# Nanobody variants against a Roseobacteraceae histidine kinase

The target is a histidine kinase from Roseobacteraceae, possibly a single domain of it.

Target sequence: MTKVLICEDEALVALDLQMILEDAGFDVVGSYPSVSKAMSALALMKPDLAVLDVRLADGEVFPVADQLKEMGVGIIFHSGHLVKGDITNTFPDAECCMKPVAPGTLIGALKRLQTLDPALPG

Starting nanobody, numbered sequentially along the chain: QVQLVESGGGLVQPRGSLRLSCAASGFTEKPFGMSWYRQAPGKEREMVSTILILVGFANYSDSVKGRFTISRDNAKNTVYLHMNSLKPEDTAVYYCNAQSRRENPWGQGTQVTVSS

The predicted pose of the binder on its target:
Amino acid sequence: MTKVLICEDEALVALDLQMILEDAGFDVVGSYPSVSKAMSALALMKPDLAVLDVRLADGEVFPVADQLKEMGVGIIFHSGHLVKGDITNTFPDAECCMKPVAPGTLIGALKRLQTLDPALPG
Amino acid sequence: QVQLVESGGGLVQPRGSLRLSCAASGFTEKPFGMSWYRQAPGKEREMVSTILILVGFANYSDSVKGRFTISRDNAKNTVYLHMNSLKPEDTAVYYCNAQSRRENPWGQGTQVTVSS
Repeated sequence: MTKVLICEDEALVALDLQMILEDAGFDVVGSYPSVSKAMSALALMKPDLAVLDVRLADGEVFPVADQLKEMGVGIIFHSGHLVKGDITNTFPDAECCMKPVAPGTLIGALKRLQTLDPALPG
Repeated sequence: QVQLVESGGGLVQPRGSLRLSCAASGFTEKPFGMSWYRQAPGKEREMVSTILILVGFANYSDSVKGRFTISRDNAKNTVYLHMNSLKPEDTAVYYCNAQSRRENPWGQGTQVTVSS
């Protein structure tokens, strides 16, 4: 199963994202409300893909996104107010989805990331 | 050819200190993480500490928190394990492991012995 990490500080949004992904056949390996908790998880494991809210409990997600990029993890940003130009320049291979995201839009973005990375297992 | 070379092991008295080093070379892709594991006689290999190379974020097993510190020198492609307040229970072979996108090699290990 393709492993997905979630960064989202609103518990109901995180639960909704997890349910959408699990129903679609993804393995949600964790959901983290903060940069510090996400970094702790990444020190112990590597996901295949990540769904990231831009704002978390202890700051913006970009240090986590930088680490995920270094690890070769596919990234979806999921936010209400994206600064598209800055994100596109720094993370040219990332998908961006505006909140609220329809489940089909989220799953489509994840599947596009899977086809771009041949190292990702079915 | 990927190489991880550990050094700094030895015999030390309880409550003593040691610094282990792990020098990395020969990677086709730079590691994003480096870890220390240890294996005591008759036990399974266990994680001691891990560091994310880019951001410097570190994680520790509960048995070593507050006593051990992992650090990096990116210019030398080297990771250190600073071990303080050593206990006989820390006696083990310590192994370095690197995480990259395609290669997760191990070093040959370095012995740490804490006398009673």

All structures and binding effects described here are predicted by computation, and none has been measured.

## L54Y

Changing the binder's L54 to tyrosine is predicted to diminish binding sharply. In the starting design, this CDR2 leucine rests against the target's helical residues D66, Q67 and E70. The variant has no reliable modelled pose, so its contacts are unknown. Leucine can cover the carbon portions of these polar side chains, and a longer, rigid ring may not fit the same space. The starting design remains the current lead.

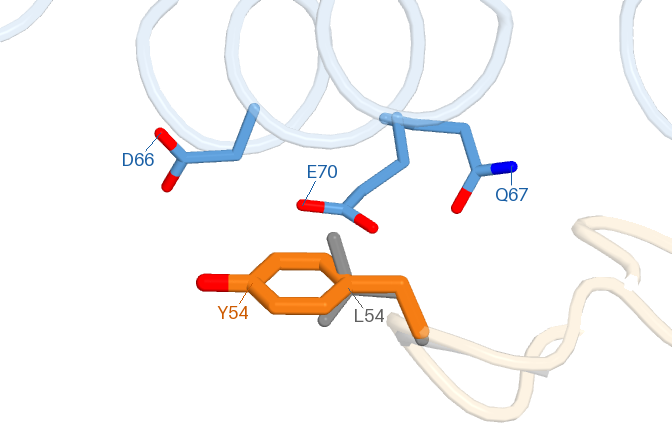
L54Y beside target D66, Q67 and E70, with the old side chain in gray, the new one in orange and target residues in blue. Only one of the repeated predictions is pictured each time, with dashes for its possible hydrogen bonds; a bond that most other predictions lack is treated as absent in the text.

## R101M

R101M, in CDR3, is computed to be strongly unfavorable. The arginine hydrogen-bonds to the backbone of target K69 and lies against M71 and G72, where a helix gives way to a loop. Methionine is also long and flexible, but its side chain cannot donate a hydrogen bond. That loss may explain why the variant cannot be placed on the target with confidence. R101 stays.

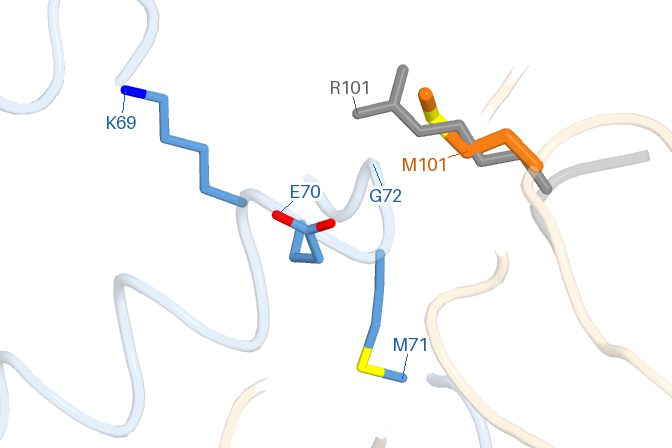
R101M with target K69, E70, M71 and G72.

## N59M

The N59M variant outperforms the current lead in silico by a wide margin. Asparagine at this CDR2 position only grazes target S40, A43 and L44, whereas methionine packs against them, and the binder's F57 gains contact with A43 as well. This helical face is largely nonpolar, so a longer hydrophobic side chain probably buries surface that the short amide leaves exposed. The variant becomes the current lead.

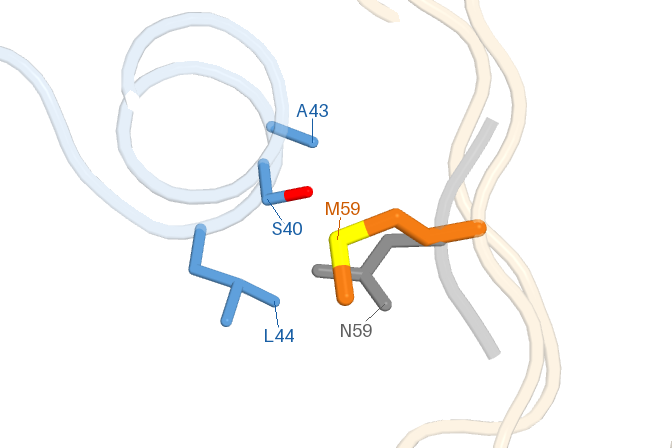
N59M against target S40, A43 and L44.

## L52Q and L54I

Together, L52Q and L54I are predicted to diminish binding greatly. In the current lead, the binder's L52 spans two target helices, touching L42 and A43 on one and Q67 on the other, while L54 covers D66, Q67 and E70. No dependable pose emerges for the variant. Glutamine brings a polar amide to a mostly hydrophobic spot, and isoleucine moves the branch closer to the backbone. Either or both could be responsible, and neither is kept.

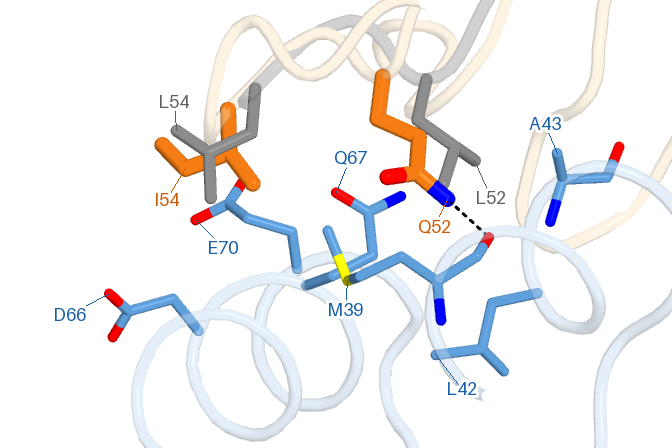
L52Q and L54I with target M39, L42, A43, D66, Q67 and E70.

## L52R

With L52R, the binder underperforms badly in silico. The leucine's packing on target L42, A43 and Q67 gives way to an uncertain binding mode. Arginine is longer and charged, and it would probably be costly to bury where a compact hydrocarbon sits between the helices. The current lead keeps L52.

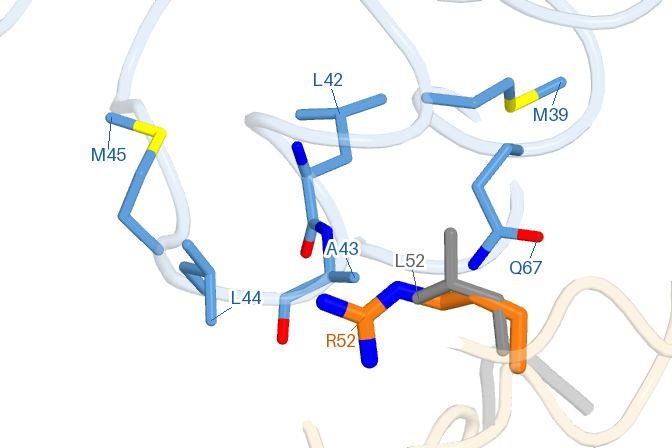
L52R, with the variant laid onto the earlier design's pose, near target M39, L42, A43, L44, M45 and Q67.

## F32W

F32W, in CDR1, is computed to be unfavorable. Phenylalanine packs against target K46 and M71. Tryptophan keeps that packing and adds contact with E70 and a backbone hydrogen bond with Q67, but the binder's R101 loses its contact with M71. The larger ring may crowd the neighboring arginine, although the contacts alone do not settle the cause. Touching more of the target is no guarantee of a better prediction, and F32 is retained.

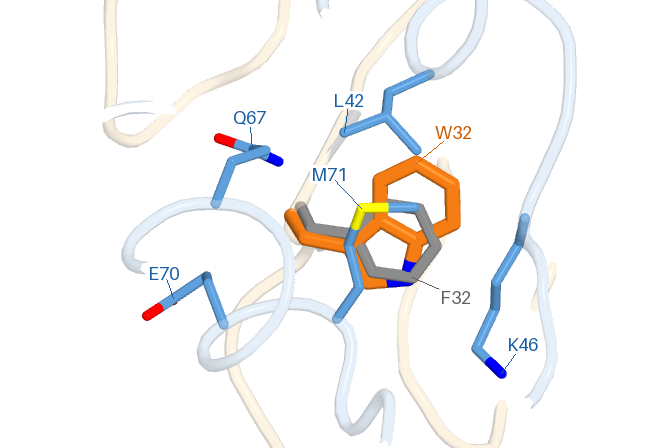
F32W among target L42, K46, Q67, E70 and M71.

## F57V

F57V, in CDR2, leaves predicted binding essentially unchanged. Phenylalanine reaches target M39, S40 and A43, while valine touches only M39. Elsewhere, the binder's T50 gains a hydrogen bond to the backbone of target A43, binder L54 loses target D66, and binder V55 loses target Q67. These shifts may offset one another, and the aromatic ring appears dispensable. The current lead stays as it is.

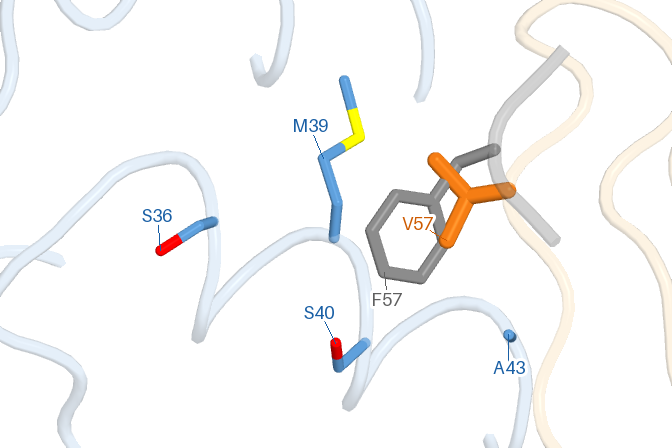
F57V near target S36, M39, S40 and A43.

## L52V

A large drop in predicted binding follows L52V, and the complex no longer has a well-defined pose. Valine is hydrophobic like leucine, but it is shorter and branches next to the backbone. It probably cannot reach across target L42, A43 and Q67, which suggests that this site depends on shape as well as nonpolar character. The change is dropped.

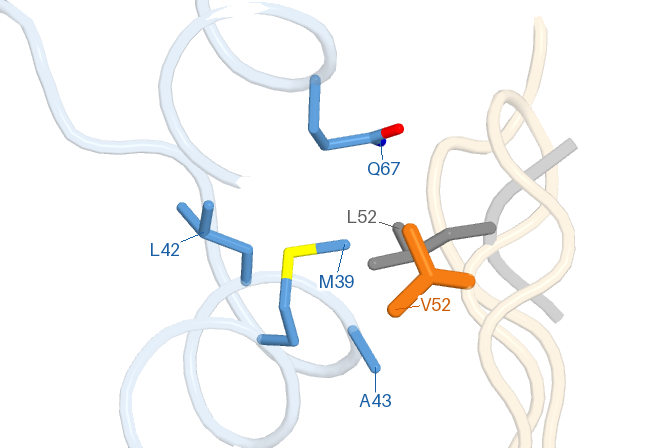
L52V with target M39, L42, A43 and Q67.

## F57E

F57E is computed to be highly unfavorable. The ring that lies on target M39, S40 and A43 is replaced by a carboxylate, and the variant cannot be positioned reliably. Since valine is tolerated here, charge is a likelier cause than lost bulk: glutamate would give up water with no positive partner among those residues. The current lead keeps F57.

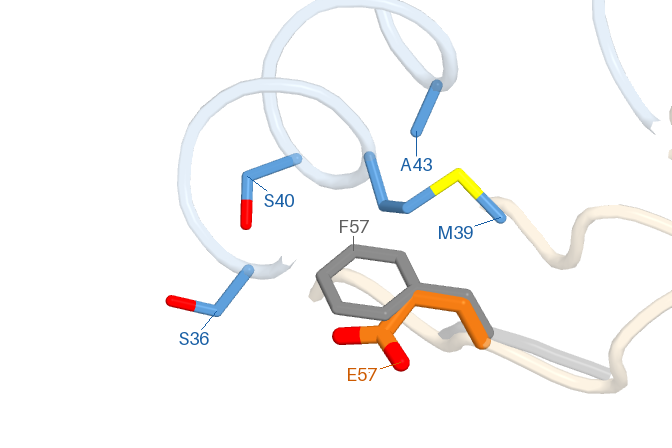
F57E near target S36, M39, S40 and A43.

## G33R

G33R is predicted to boost binding. The CDR1 glycine makes no lasting contact with the target. Arginine packs on target A43 and hydrogen-bonds to the backbone of L42 and M45, where the helix turns into a loop. Carbonyls at the end of a helix often lack partners within it, so they suit a long side chain tipped with hydrogen-bond donors. R33 joins M59 in the current lead.

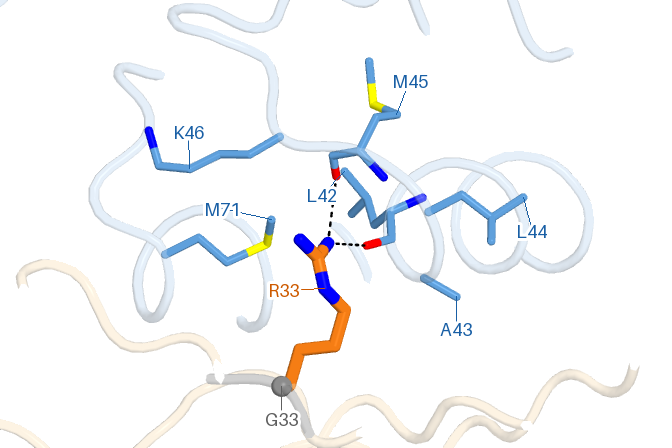
G33R with target L42, A43, L44, M45, K46 and M71.

## F57L

In silico, the F57L variant performs about as well as the current lead. Phenylalanine now contacts target M39 and S40, and leucine keeps only M39. The binder's L52 also loses target M39, and its V55 loses target Q67, at no evident cost. As with valine, a smaller nonpolar side chain seems sufficient here. The change is not adopted.

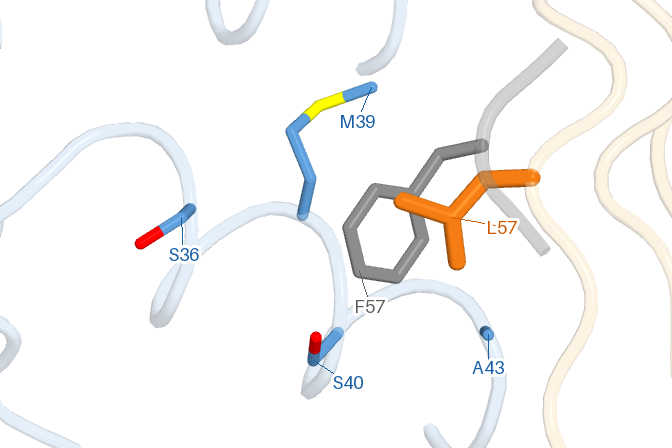
F57L near target S36, M39, S40 and A43.

## L54M

L54M underperforms the current lead in silico. Methionine covers target D66, Q67 and E70 just as leucine does, but binder L52 loses target M39 and binder V55 loses target Q67. Those same losses accompany the neutral F57L, so they do not explain this result well. Leucine's branched, less flexible side chain may simply fit better, and it stays.

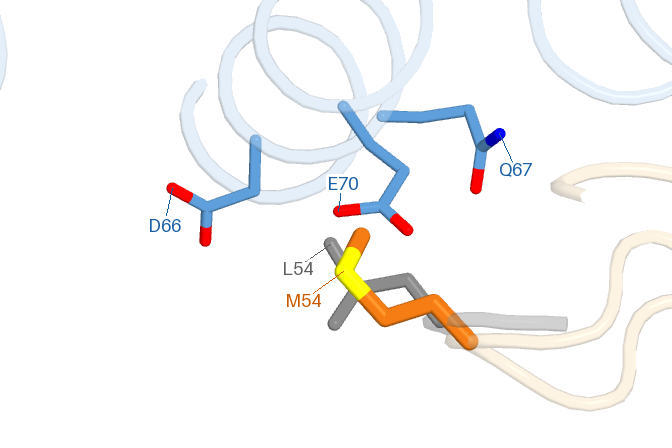
L54M against target D66, Q67 and E70.

## L52T

Predicted binding is greatly diminished by L52T. Leucine in the current lead packs on target M39, L42, A43 and Q67, while threonine holds only Q67. The binder's L54 also loses Q67, and a new contact between binder F32 and target E70 does not make up the difference. The short, polar side chain no longer links the two helices, which supports the idea that this position needs nonpolar reach. L52 is kept.

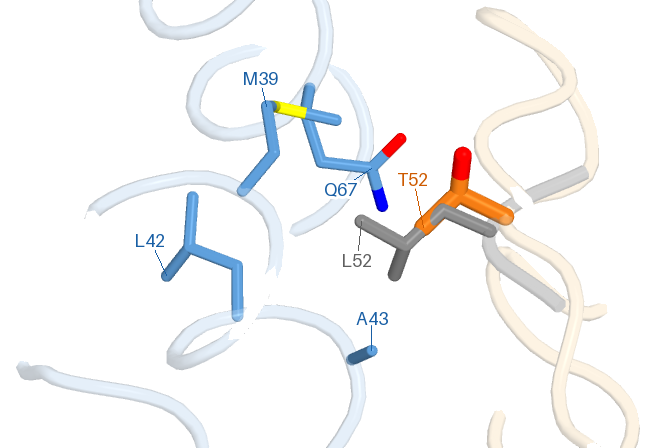
L52T with target M39, L42, A43 and Q67.

## F57V and Q99E

The combination of F57V and Q99E is computed to be favorable. Valine keeps target M39 and gives up S40, and the binder's V55 loses target Q67. In CDR3, Q99 has no stable target contact, whereas E99 just brushes target K46. Attraction between glutamate and lysine could help, though no salt bridge is modelled.

F57V alone is neutral on an earlier lead, which hints at a role for Q99E. That lead lacks R33, however, and Q99E is never tested alone, so the gain belongs to the pair. Both changes enter the current lead.

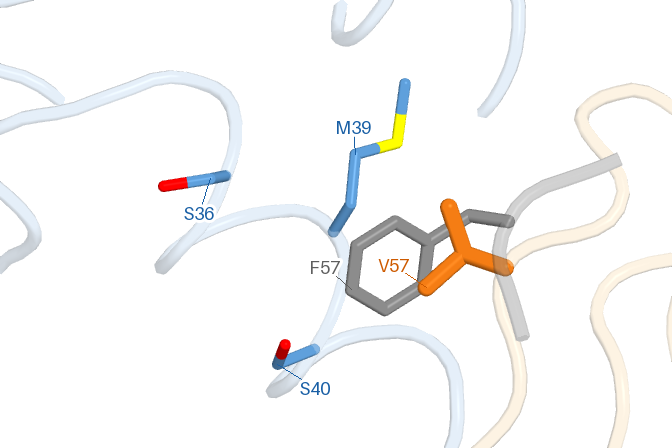
The F57V change near target S36, M39 and S40.

## L52G and V57L

Pairing L52G with V57L is predicted to diminish binding severely, and no trustworthy pose results. Glycine removes the side chain that covers target M39, L42, A43 and Q67, while V57L exchanges one nonpolar group for another beside M39. Earlier variants tolerate leucine at binder position 57, so L52G is the likelier cause, although this variant cannot separate them. Both changes are discarded.

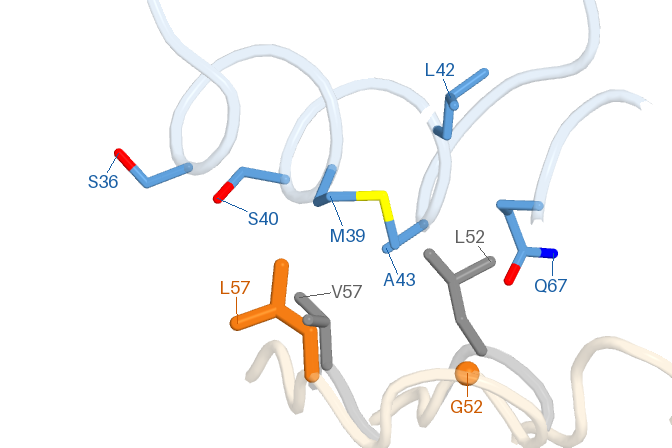
L52G and V57L with target S36, M39, S40, L42, A43 and Q67.

## R33L

R33L is computed to be unfavorable. Leucine still packs on target A43, but the hydrogen bonds to the backbone of L42 and M45 disappear, and the binder's T50 stops packing on A43. Arginine outperforms both glycine and leucine here in silico, so its polar tip probably contributes something that bulk alone cannot. R33 remains.

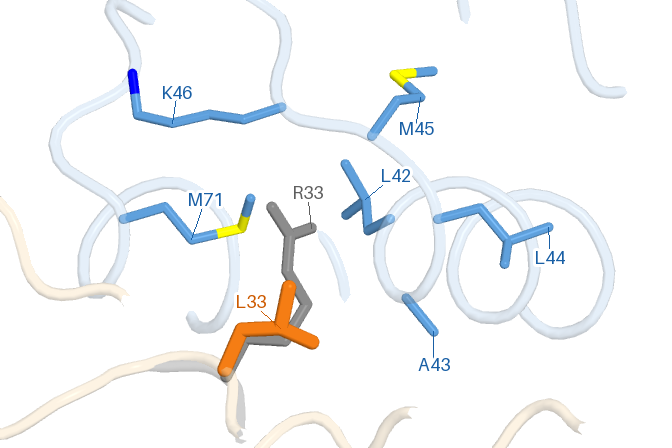
R33L with target L42, A43, L44, M45, K46 and M71.

## L52D and R101G

The variant carrying L52D and R101G underperforms heavily in silico, with no credible pose. Aspartate puts a short, charged group where leucine packs on target M39, L42, A43 and Q67. Glycine removes the arginine that hydrogen-bonds to the backbone of target K69 and E70 and rests on G72. Both positions are sensitive to other single changes, so the loss cannot be assigned to just one. The current lead is unchanged.

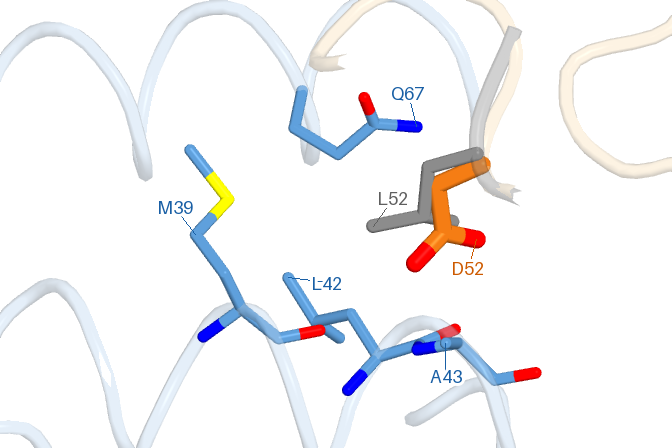
The L52D change, with the variant laid onto the earlier design's pose, near target M39, L42, A43 and Q67.

## The final design

The best design carries G33R, F57V, N59M and Q99E. It far outperforms the starting nanobody in silico, and its interface is predicted with confidence.

Final sequence: QVQLVESGGGLVQPRGSLRLSCAASGFTEKPFRMSWYRQAPGKEREMVSTILILVGVAMYSDSVKGRFTISRDNAKNTVYLHMNSLKPEDTAVYYCNAESRRENPWGQGTQVTVSS

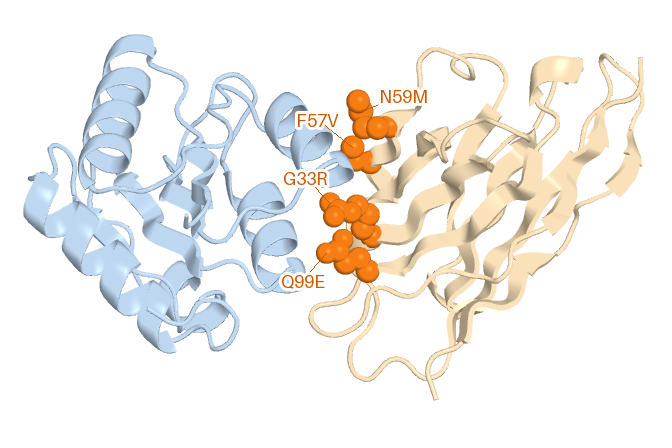
The whole final complex, with the target in pale blue, the binder in pale orange and side chains that differ from the start as orange spheres.

## What this target wants from a binder

The predictions favor nonpolar CDR2 side chains across two target helices. Binder L52 is central, linking target M39, L42 and A43 to Q67. Leucine is also preferred at binder position 54, over target D66, Q67 and E70, and methionine at 59, over target S40, A43 and L44. Position 57 accepts phenylalanine, leucine or valine beside target M39. Binder T50 and V55 add contacts with target A43 and M39, respectively, but neither is varied.

Where those helices end, the predictions favor arginines that hydrogen-bond to the target backbone: binder R33 to L42 and M45, and binder R101 to K69 and E70. Binder F32 suits the patch formed by target K46 and M71. Glutamate at binder position 99 may help near K46, though the evidence comes only from a paired change.

The predictions argue against shorter, polar or charged residues at binder position 52, tyrosine or methionine at 54, tryptophan at 32, a negative charge at 57, and nonpolar replacements for R33 or R101.